# Editing a minibinder against a Fur family regulator

Target, a Fur family ferric uptake transcriptional regulator from Bacillota: MDEFIDNKMIFKKYKIKNTEQRNIVLDILKREKKPLTAEEIFMKARKKDKNINLSTIYRTINIFVSKGIAIKLNIERENKSMFQLNMIDHQHYIRCISCNKKISIDICPIIGYEYFLEENTDFHIIGHNLELYGYCSKCKDKKQ

Starting binder, 77 residues: SNILERILREADFKEMPEMILRIDLDGNPSLRDARQFGAFVVEQIRKNLGLDATSEASPDGSEVTIRMKIPPLPPNQ

A model of the two together, with the target as the first chain:
Amino acid sequence: MDEFIDNKMIFKKYKIKNTEQRNIVLDILKREKKPLTAEEIFMKARKKDKNINLSTIYRTINIFVSKGIAIKLNIERENKSMFQLNMIDHQHYIRCISCNKKISIDICPIIGYEYFLEENTDFHIIGHNLELYGYCSKCKDKKQ
Amino acid sequence: SNILERILREADFKEMPEMILRIDLDGNPSLRDARQFGAFVVEQIRKNLGLDATSEASPDGSEVTIRMKIPPLPPNQ
């Protein structure tokens, strides 16, 4: 089936009230591999619950974003916000150039860009790897 | 960018001068086509993000590497 943690466990971890409508939104985000607008989420959610309204979608998305369950993507070219599940198994790292320590990061700085590239080229991207390089605070005295 | 500032703060880093993106391509592109893809990506990074970037394609065309230089965080003010 899928590899994601059960919705009940996610809601318990983030102290979010478990409701059917919130489960519908979370399931939509789990199944869709690409970013979605709130309107797209709404249209998909209505297929499962005809009584769900757009204001409920916005409130749910905002809760998920504030808790880190979802990521808000501002794609200026489309002049609208898009949303995607925060993929836990999608690991990116920042590495200290001086001491070589490696810290995992839980958000991708380019997460909307892959979608943009596939929409604007004939190439299909199998995957990507992102590594950030910097200086940790303990190594700030690295010479200029 | 607010995302880069968040990453620095949460990782306890003072600066991040470089970011390296490796992109795996499907469809067995030629080296020439992979180089054109890389040039397009660099152009978009420069235009949309304002970052200095270079690209390199693997000899078999299956991977493109993008090196981006990240300017220091804005000073106070």

The site follows the target strand from H124 to Y135, which pairs with the binder's first strand. Binder helix 1 lies near target I105 and P109, and helix 2 covers target F116, L117 and F123.

All structures and outcomes here are computed predictions, not measurements. Each round starts from the best design so far, and its edits carry forward only if they improve on it.

## Round 1: F13Y/I20Y

Binder F13 nestles among target I94, R95, C96 and G134 to C136, while I20 rests on target Y133. The short version for F13Y/I20Y: likely much worse binding.

No reliable complex emerges to inspect. The pocket around position 13 may not accommodate a hydroxyl, though the bulkier residue at 20 could also be responsible.

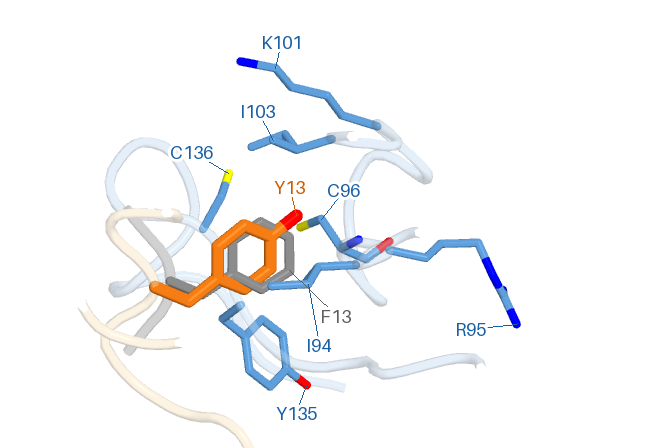
F13Y near target I94, C96 and Y135, with the old side chain gray, the new one orange and target residues blue. Dashes in these pictures mark polar contacts in a single prediction; the discussion ignores those that don't recur across predictions.

## Round 2: P17E/D24Q

Binder P17 only grazes target I97 and Y133 to Y135, and D24 makes backbone hydrogen bonds with target I126 and G127. The variant is predicted to engage the target more strongly than the starting design, so both edits carry forward.

E17 contacts target I97 and Y135 and gains a backbone hydrogen bond with Y133. Q24 keeps its bonds and settles against target G127. Proline lacks an amide hydrogen, so replacing it plausibly completes the strand pairing, although neither edit is tested alone.

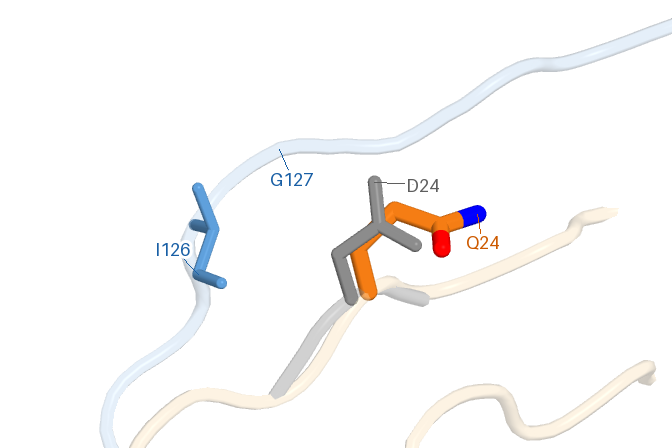
D24Q beside target I126 and G127.

## Round 3: M16L/Q24T

Binder M16 lies against target I94 and L132, and Q24 pairs with target I126 and G127. Relative to the best design so far, M16L/Q24T seems to leave predicted complex formation about unchanged.

L16 covers the same hydrophobic patch. T24 keeps the backbone bonds and adds contact with target I126. Both appear to do their predecessors' jobs.

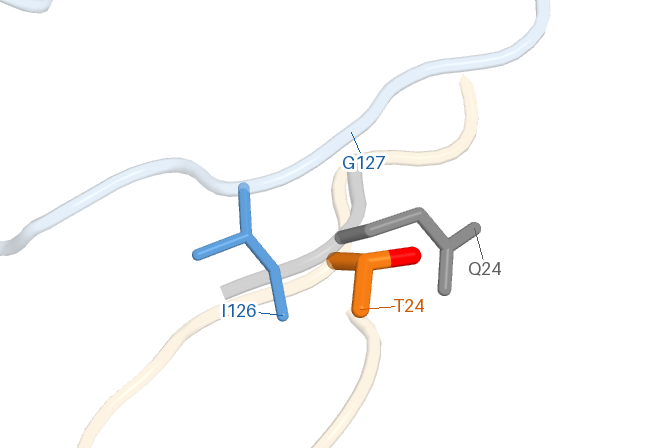
Q24T beside target I126 and G127.

## Round 4: E17P/Q24D/A53P/P74K

Binder E17 and Q24 pair with the target strand, while A53 and P74 have no consistent contact. The short version for these edits: likely worse binding.

P17 loses the backbone bond to target Y133, whereas D24 keeps its pairing. Positions 53 and 74 remain off the interface. The result fits the proline explanation from round 2, though the aspartate or changes to the fold could contribute.

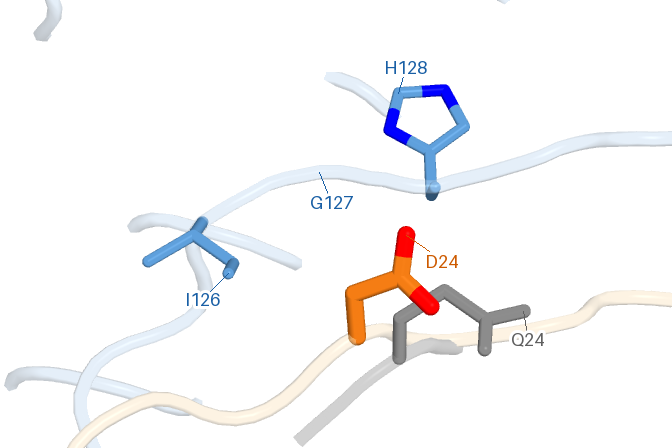
Q24D beside target I126, G127 and H128.

## Round 5: L4Y/E18L/Q24N/P29E

Binder L4 touches target P109 and P29 touches target F123, while E18 and Q24 bond to the target's backbone. The variant is expected to engage the target about as strongly as the best design so far.

Y4 and E29 keep the same partners. L18 and N24 preserve the pairing and add contact with target Y133 and I126, respectively. These strand positions probably matter mainly for their backbones.

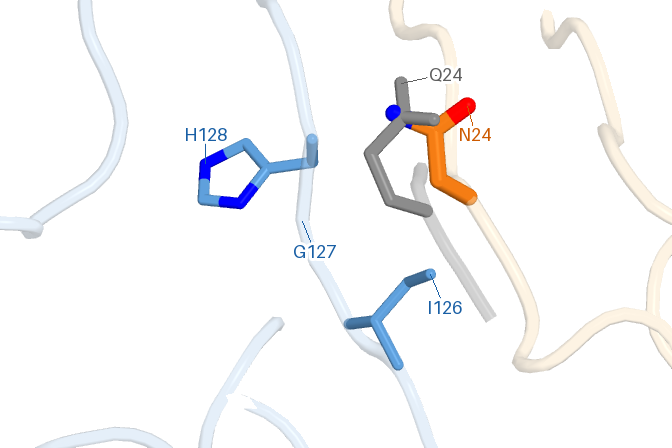
Q24N beside target I126, G127 and H128.

## Round 6: M16L/E17I/E18Y/F37M

Binder M16 meets target I94 and L132, E17 and E18 pair with target Y133, and F37 sits among target L117, T121, F123 and I125. Relative to the best design so far, these edits seem to leave predicted complex formation unaffected.

L16, I17 and Y18 retain the old contacts, while M37 loses target T121. Isoleucine keeps the backbone bond at 17, suggesting that glutamate's charge is unnecessary there.

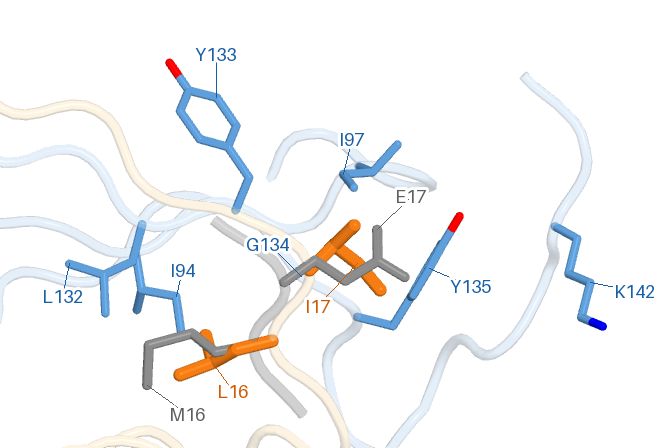
E17I and M16L near target I94, I97, L132 and Y135.

## Round 7: I20V/Q24T/N48Q/L49M

Binder I20 rests on target Y133 and Q24 on target G127. L49 contacts target Y113, which N48 only brushes. The short version for this set: likely no change in binding.

V20 and T24 maintain the pairing, as suits strand-favoring, beta-branched residues. Q48 skims target F116. M49 leaves target Y113, but binder V41 picks up that contact, perhaps compensating.

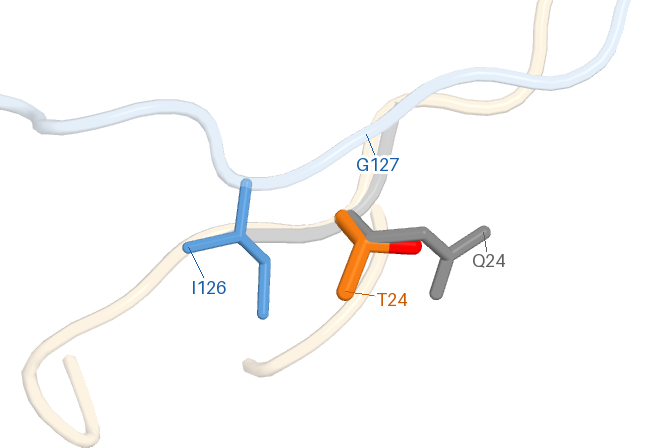
Q24T next to target I126 and G127.

## Round 8: L4I/R6H/E18R/F37M

Binder L4 and R6 touch target P109 and I107, E18 pairs with target Y133, and F37 lies in the patch around target F123. Modelled engagement of the target is about as strong as for the best design so far.

I4 and H6 make little or no contact, and M37 retains only target F123. R18 keeps its backbone bond despite the charge reversal. A new salt bridge between binder R22 and target E131 may offset the losses.

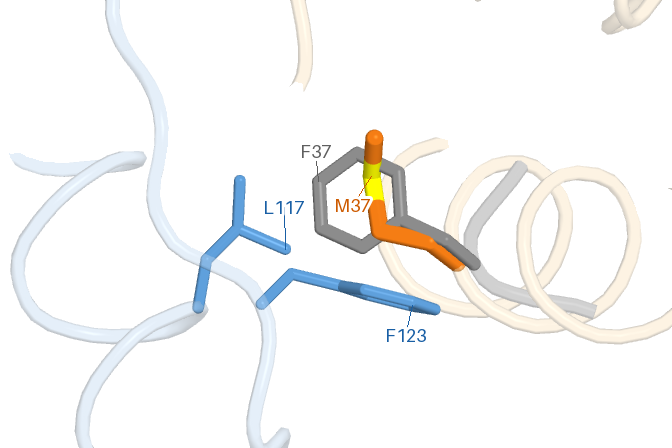
F37M near target L117 and F123, with the old binder overlaid on the new pose.

## Round 9: F13W/Q24M

Binder F13 fills the pocket by target I94 and C96, and Q24 pairs with target I126 and G127. Relative to the best design so far, F13W/Q24M is predicted to disfavor complex formation.

W13 reaches further, to target K101 and I103, while binder A11 loses I103. M24 stays paired and adds target H128. Since position 24 has been permissive, crowding by tryptophan is the likelier cause, despite its wider contacts.

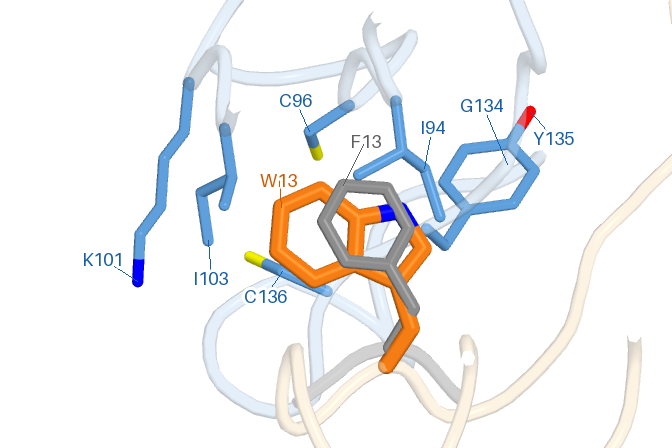
F13W among target I94, C96, K101, I103 and Y135.

## Round 10: R6Q/A11I/L21I/F40K

Binder R6 touches target I107 and A11 touches target I103. L21 meets target I110, H128 and L130, and F40 covers target F116, L117, N120 and T121. The short version here: likely much worse binding.

Q6 disengages, I11 adds target I94, and I21 loses target H128. K40 retains only target T121. Putting a charge in place of a ring on this largely greasy surface is a plausible cause, but it is not isolated.

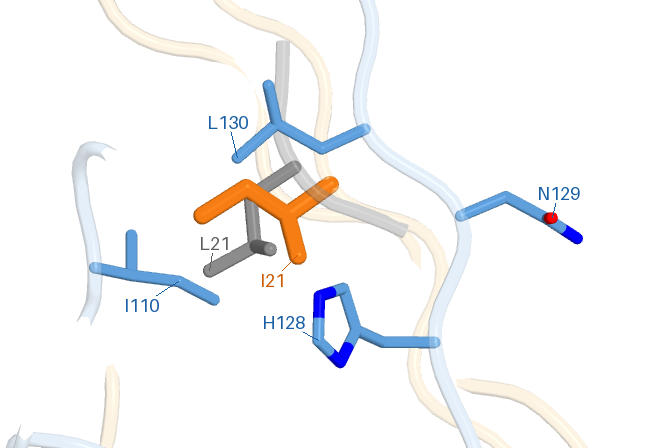
L21I near target I110, H128 and L130.

## Round 11: I20V/I23L/V41A/N48Q

Binder I20, I23 and V41 contact target Y133, I125 and L117, respectively, and N48 brushes target Y113. The variant is predicted to engage the target more strongly than the best design so far, and all four edits carry forward.

V20 keeps its contacts and Q48 remains marginal. L23 adds target H128, A41 gains a backbone hydrogen bond to target Y113, and binder L21 and I45 now reach that tyrosine too. I20V and N48Q appeared in round 7 without benefit, which points toward I23L or V41A, perhaps through a closer fit around target Y113.

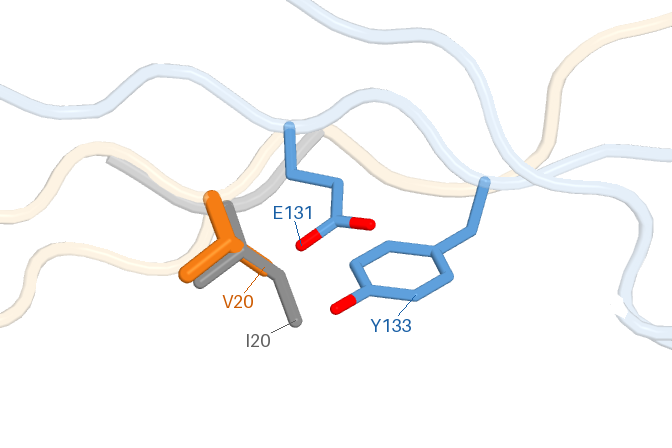
I20V beside target E131 and Y133.

## Round 12: E18P/F40E

Binder E18 pairs with target Y133, and F40 covers the target helix around L117. Relative to the best design so far, E18P/F40E seems to strongly disfavor complex formation in the prediction.

P18 loses its backbone bond, and E40 only grazes target N120 and T121. Either could be costly: proline interrupts the strand pairing, and glutamate is a poor partner for a hydrophobic surface.

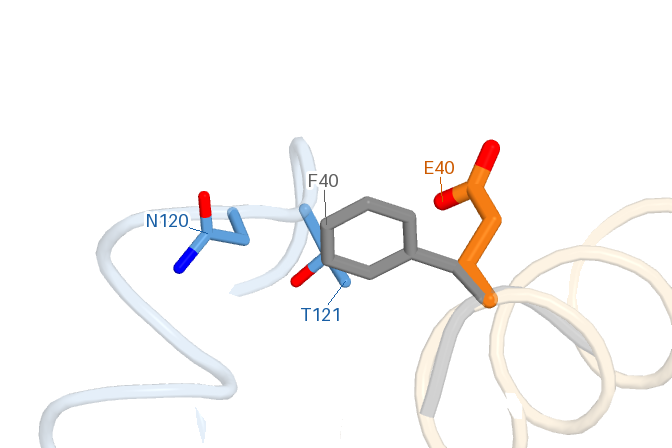
F40E near target N120 and T121, with the old binder overlaid on the new pose.

## Round 13: K14D/Q24T

Binder K14 bonds to the backbone of target Y135, and Q24 to target I126 and G127. The short version for K14D/Q24T: likely no change in binding.

Both remain paired. D14 adds a hydrogen bond to target S137 and contact with K140, and T24 again reaches target I126. Polar contacts at this edge may barely repay the cost of displacing water.

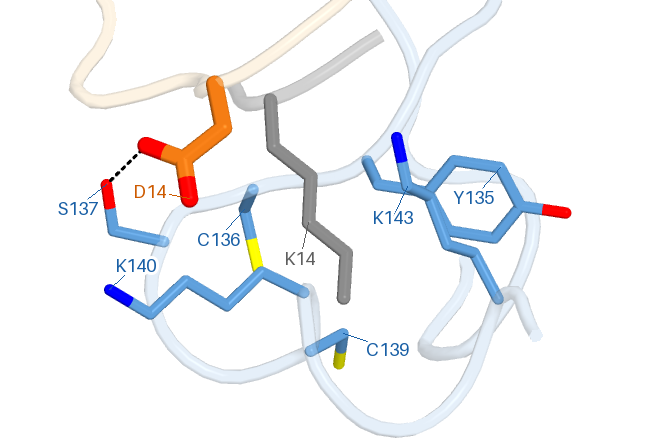
K14D near target Y135, S137 and K140.

## Round 14: K14G/F37Y

Binder K14 pairs with target Y135, and F37 contacts target L117, T121, F123 and I125. The variant is expected to engage the target less strongly than the best design so far.

G14 keeps the backbone bond, while Y37 loses target I125. Methionine shed more contacts in round 8 without penalty, so that loss explains little. Glycine may loosen the strand, or the tyrosine hydroxyl may suit the patch poorly.

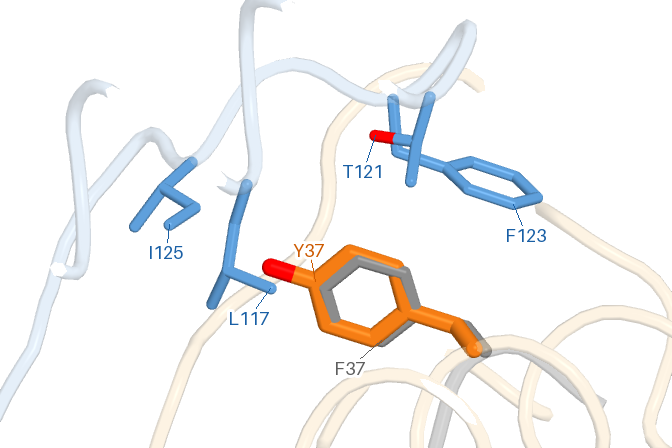
F37Y near target L117, F123 and I125, with the old binder overlaid on the new pose.

## Round 15: L8A/I45A

Binder L8 has no consistent target contact, and I45 leans on target Y113. Relative to the best design so far, L8A/I45A is predicted to favor complex formation, so both edits carry forward.

A8 just reaches target I94, and A45 still meets target Y113. Binder L4 gains target P109 and L132, and binder Q44 gains Y113, though some other contacts fade. Smaller, helix-favoring side chains may let the helices settle more comfortably against the target.

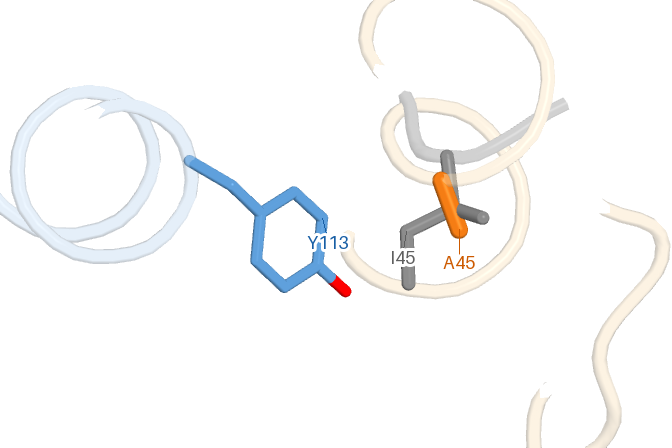
I45A beside target Y113, with the old binder overlaid on the new pose.

## Round 16: L23H/D33W

Binder L23 sits among target E114, I125 and H128, and D33 touches target F123. The short version for L23H/D33W: likely much worse binding.

The complex is too uncertain to assign contacts. Histidine may be too polar for a position that has held isoleucine and leucine, or tryptophan too large beside target F123.

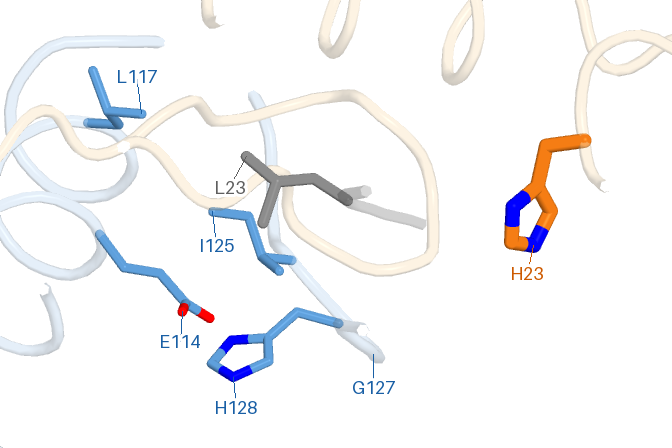
L23H near target E114, I125 and H128, with the variant overlaid on the earlier design's pose.

## Round 17: E15L/V20I/L21V/R22Y

Binder E15 pairs with target Y135 and forms a salt bridge with K142. V20 rests on target Y133, L21 meets target I110, Y113, H128 and L130, and R22 pairs with target N129. The variant is predicted to engage the target less strongly than the best design so far.

L15 gives up both bonds and moves to target I94 and L132, suggesting a local strand shift. I20 loses target Y133, and V21 retains only target I110. Y22 gains a hydrogen bond to target E131, apparently too little to compensate.

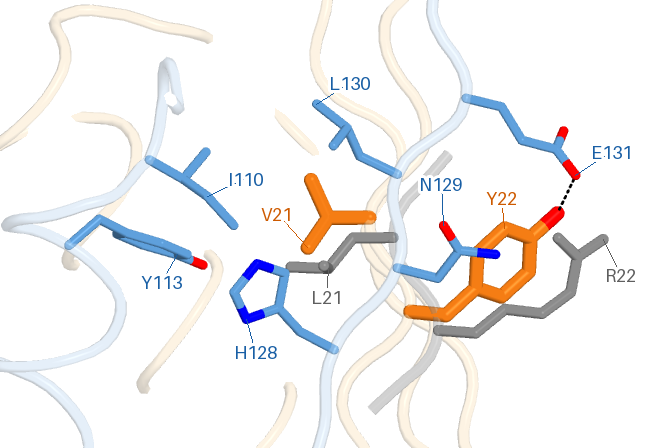
L21V and R22Y near target I110, Y113, N129 and E131.

## Round 18: F13Y/L23E/A45K/I66E

Binder F13 occupies the pocket by target I94, L23 lies against target E114, I125 and H128, A45 meets target Y113, and I66 skims it. Relative to the best design so far, this set is predicted to strongly disfavor complex formation.

No dependable pose results. F13Y recurs from round 1, but the new charges are equally suspect, particularly a glutamate at 23 next to target E114.

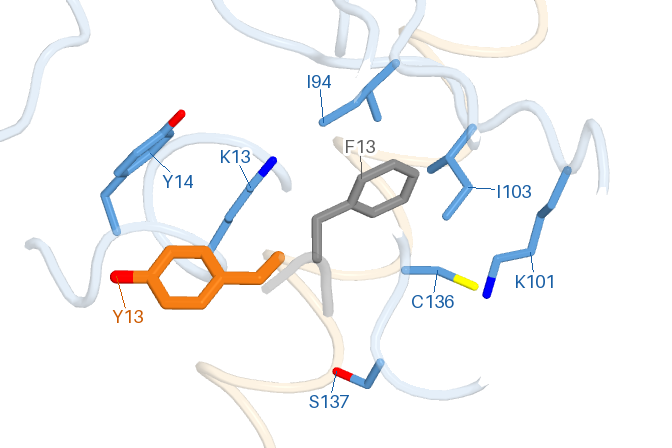
F13Y near target I94, I103 and C136, with the variant overlaid on the earlier design's pose.

## Round 19: L4I/Q48N

Binder L4 contacts target P109 and L132, and Q48 brushes target F116. The short version for L4I/Q48N: likely no change in binding.

I4 touches its partners only lightly, and N48 stays marginal. Both positions appear peripheral.

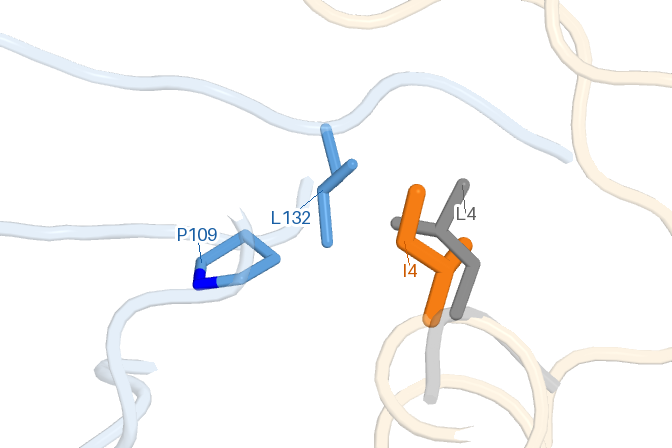
L4I beside target P109 and L132.

## What the predictions favor

The best design overall comes from round 15 and carries L8A/P17E/I20V/I23L/D24Q/V41A/I45A/N48Q. Its modelled interface is confident, and its predicted binding is far better than that of the starting design.

Final binder: SNILERIAREADFKEMEEMVLRLQLDGNPSLRDARQFGAFAVEQARKQLGLDATSEASPDGSEVTIRMKIPPLPPNQ

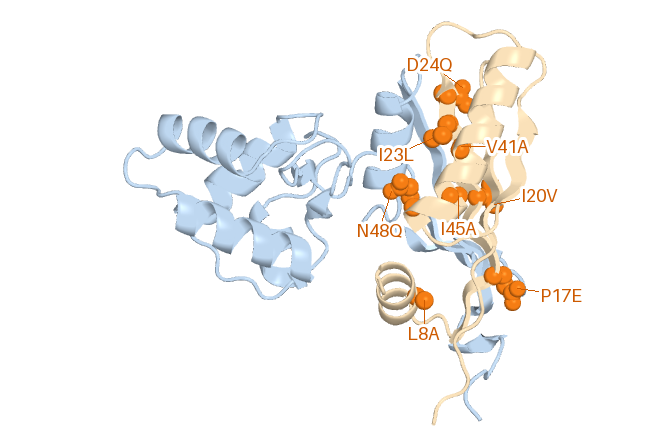
The final complex, with the target pale blue, the binder pale orange and side chains that differ from the start as orange spheres.

The predictions favor unbroken backbone pairing from binder D12 to D26, along target S137 to H124. Positions 17, 18 and 24 accept varied side chains, but proline at 17 or 18 costs a backbone bond.

Hydrophobic residues appear to anchor this strand: phenylalanine at binder 13 by target I94 and C96, methionine or leucine at 16, and leucine at 21 and 23 near target H128. On helix 2, the predictions favor phenylalanine at 40, phenylalanine or methionine at 37, and alanine at 41 and 45 facing target Y113. Alanine at 8 accompanies the last of these.

Changes to avoid, each seen only alongside other edits, are larger rings at binder 13, polar or charged residues at 23 and 40, beta-branched residues at 21, and glycine at 14 or tyrosine at 37. Extra contacts at the edges bring little predicted gain.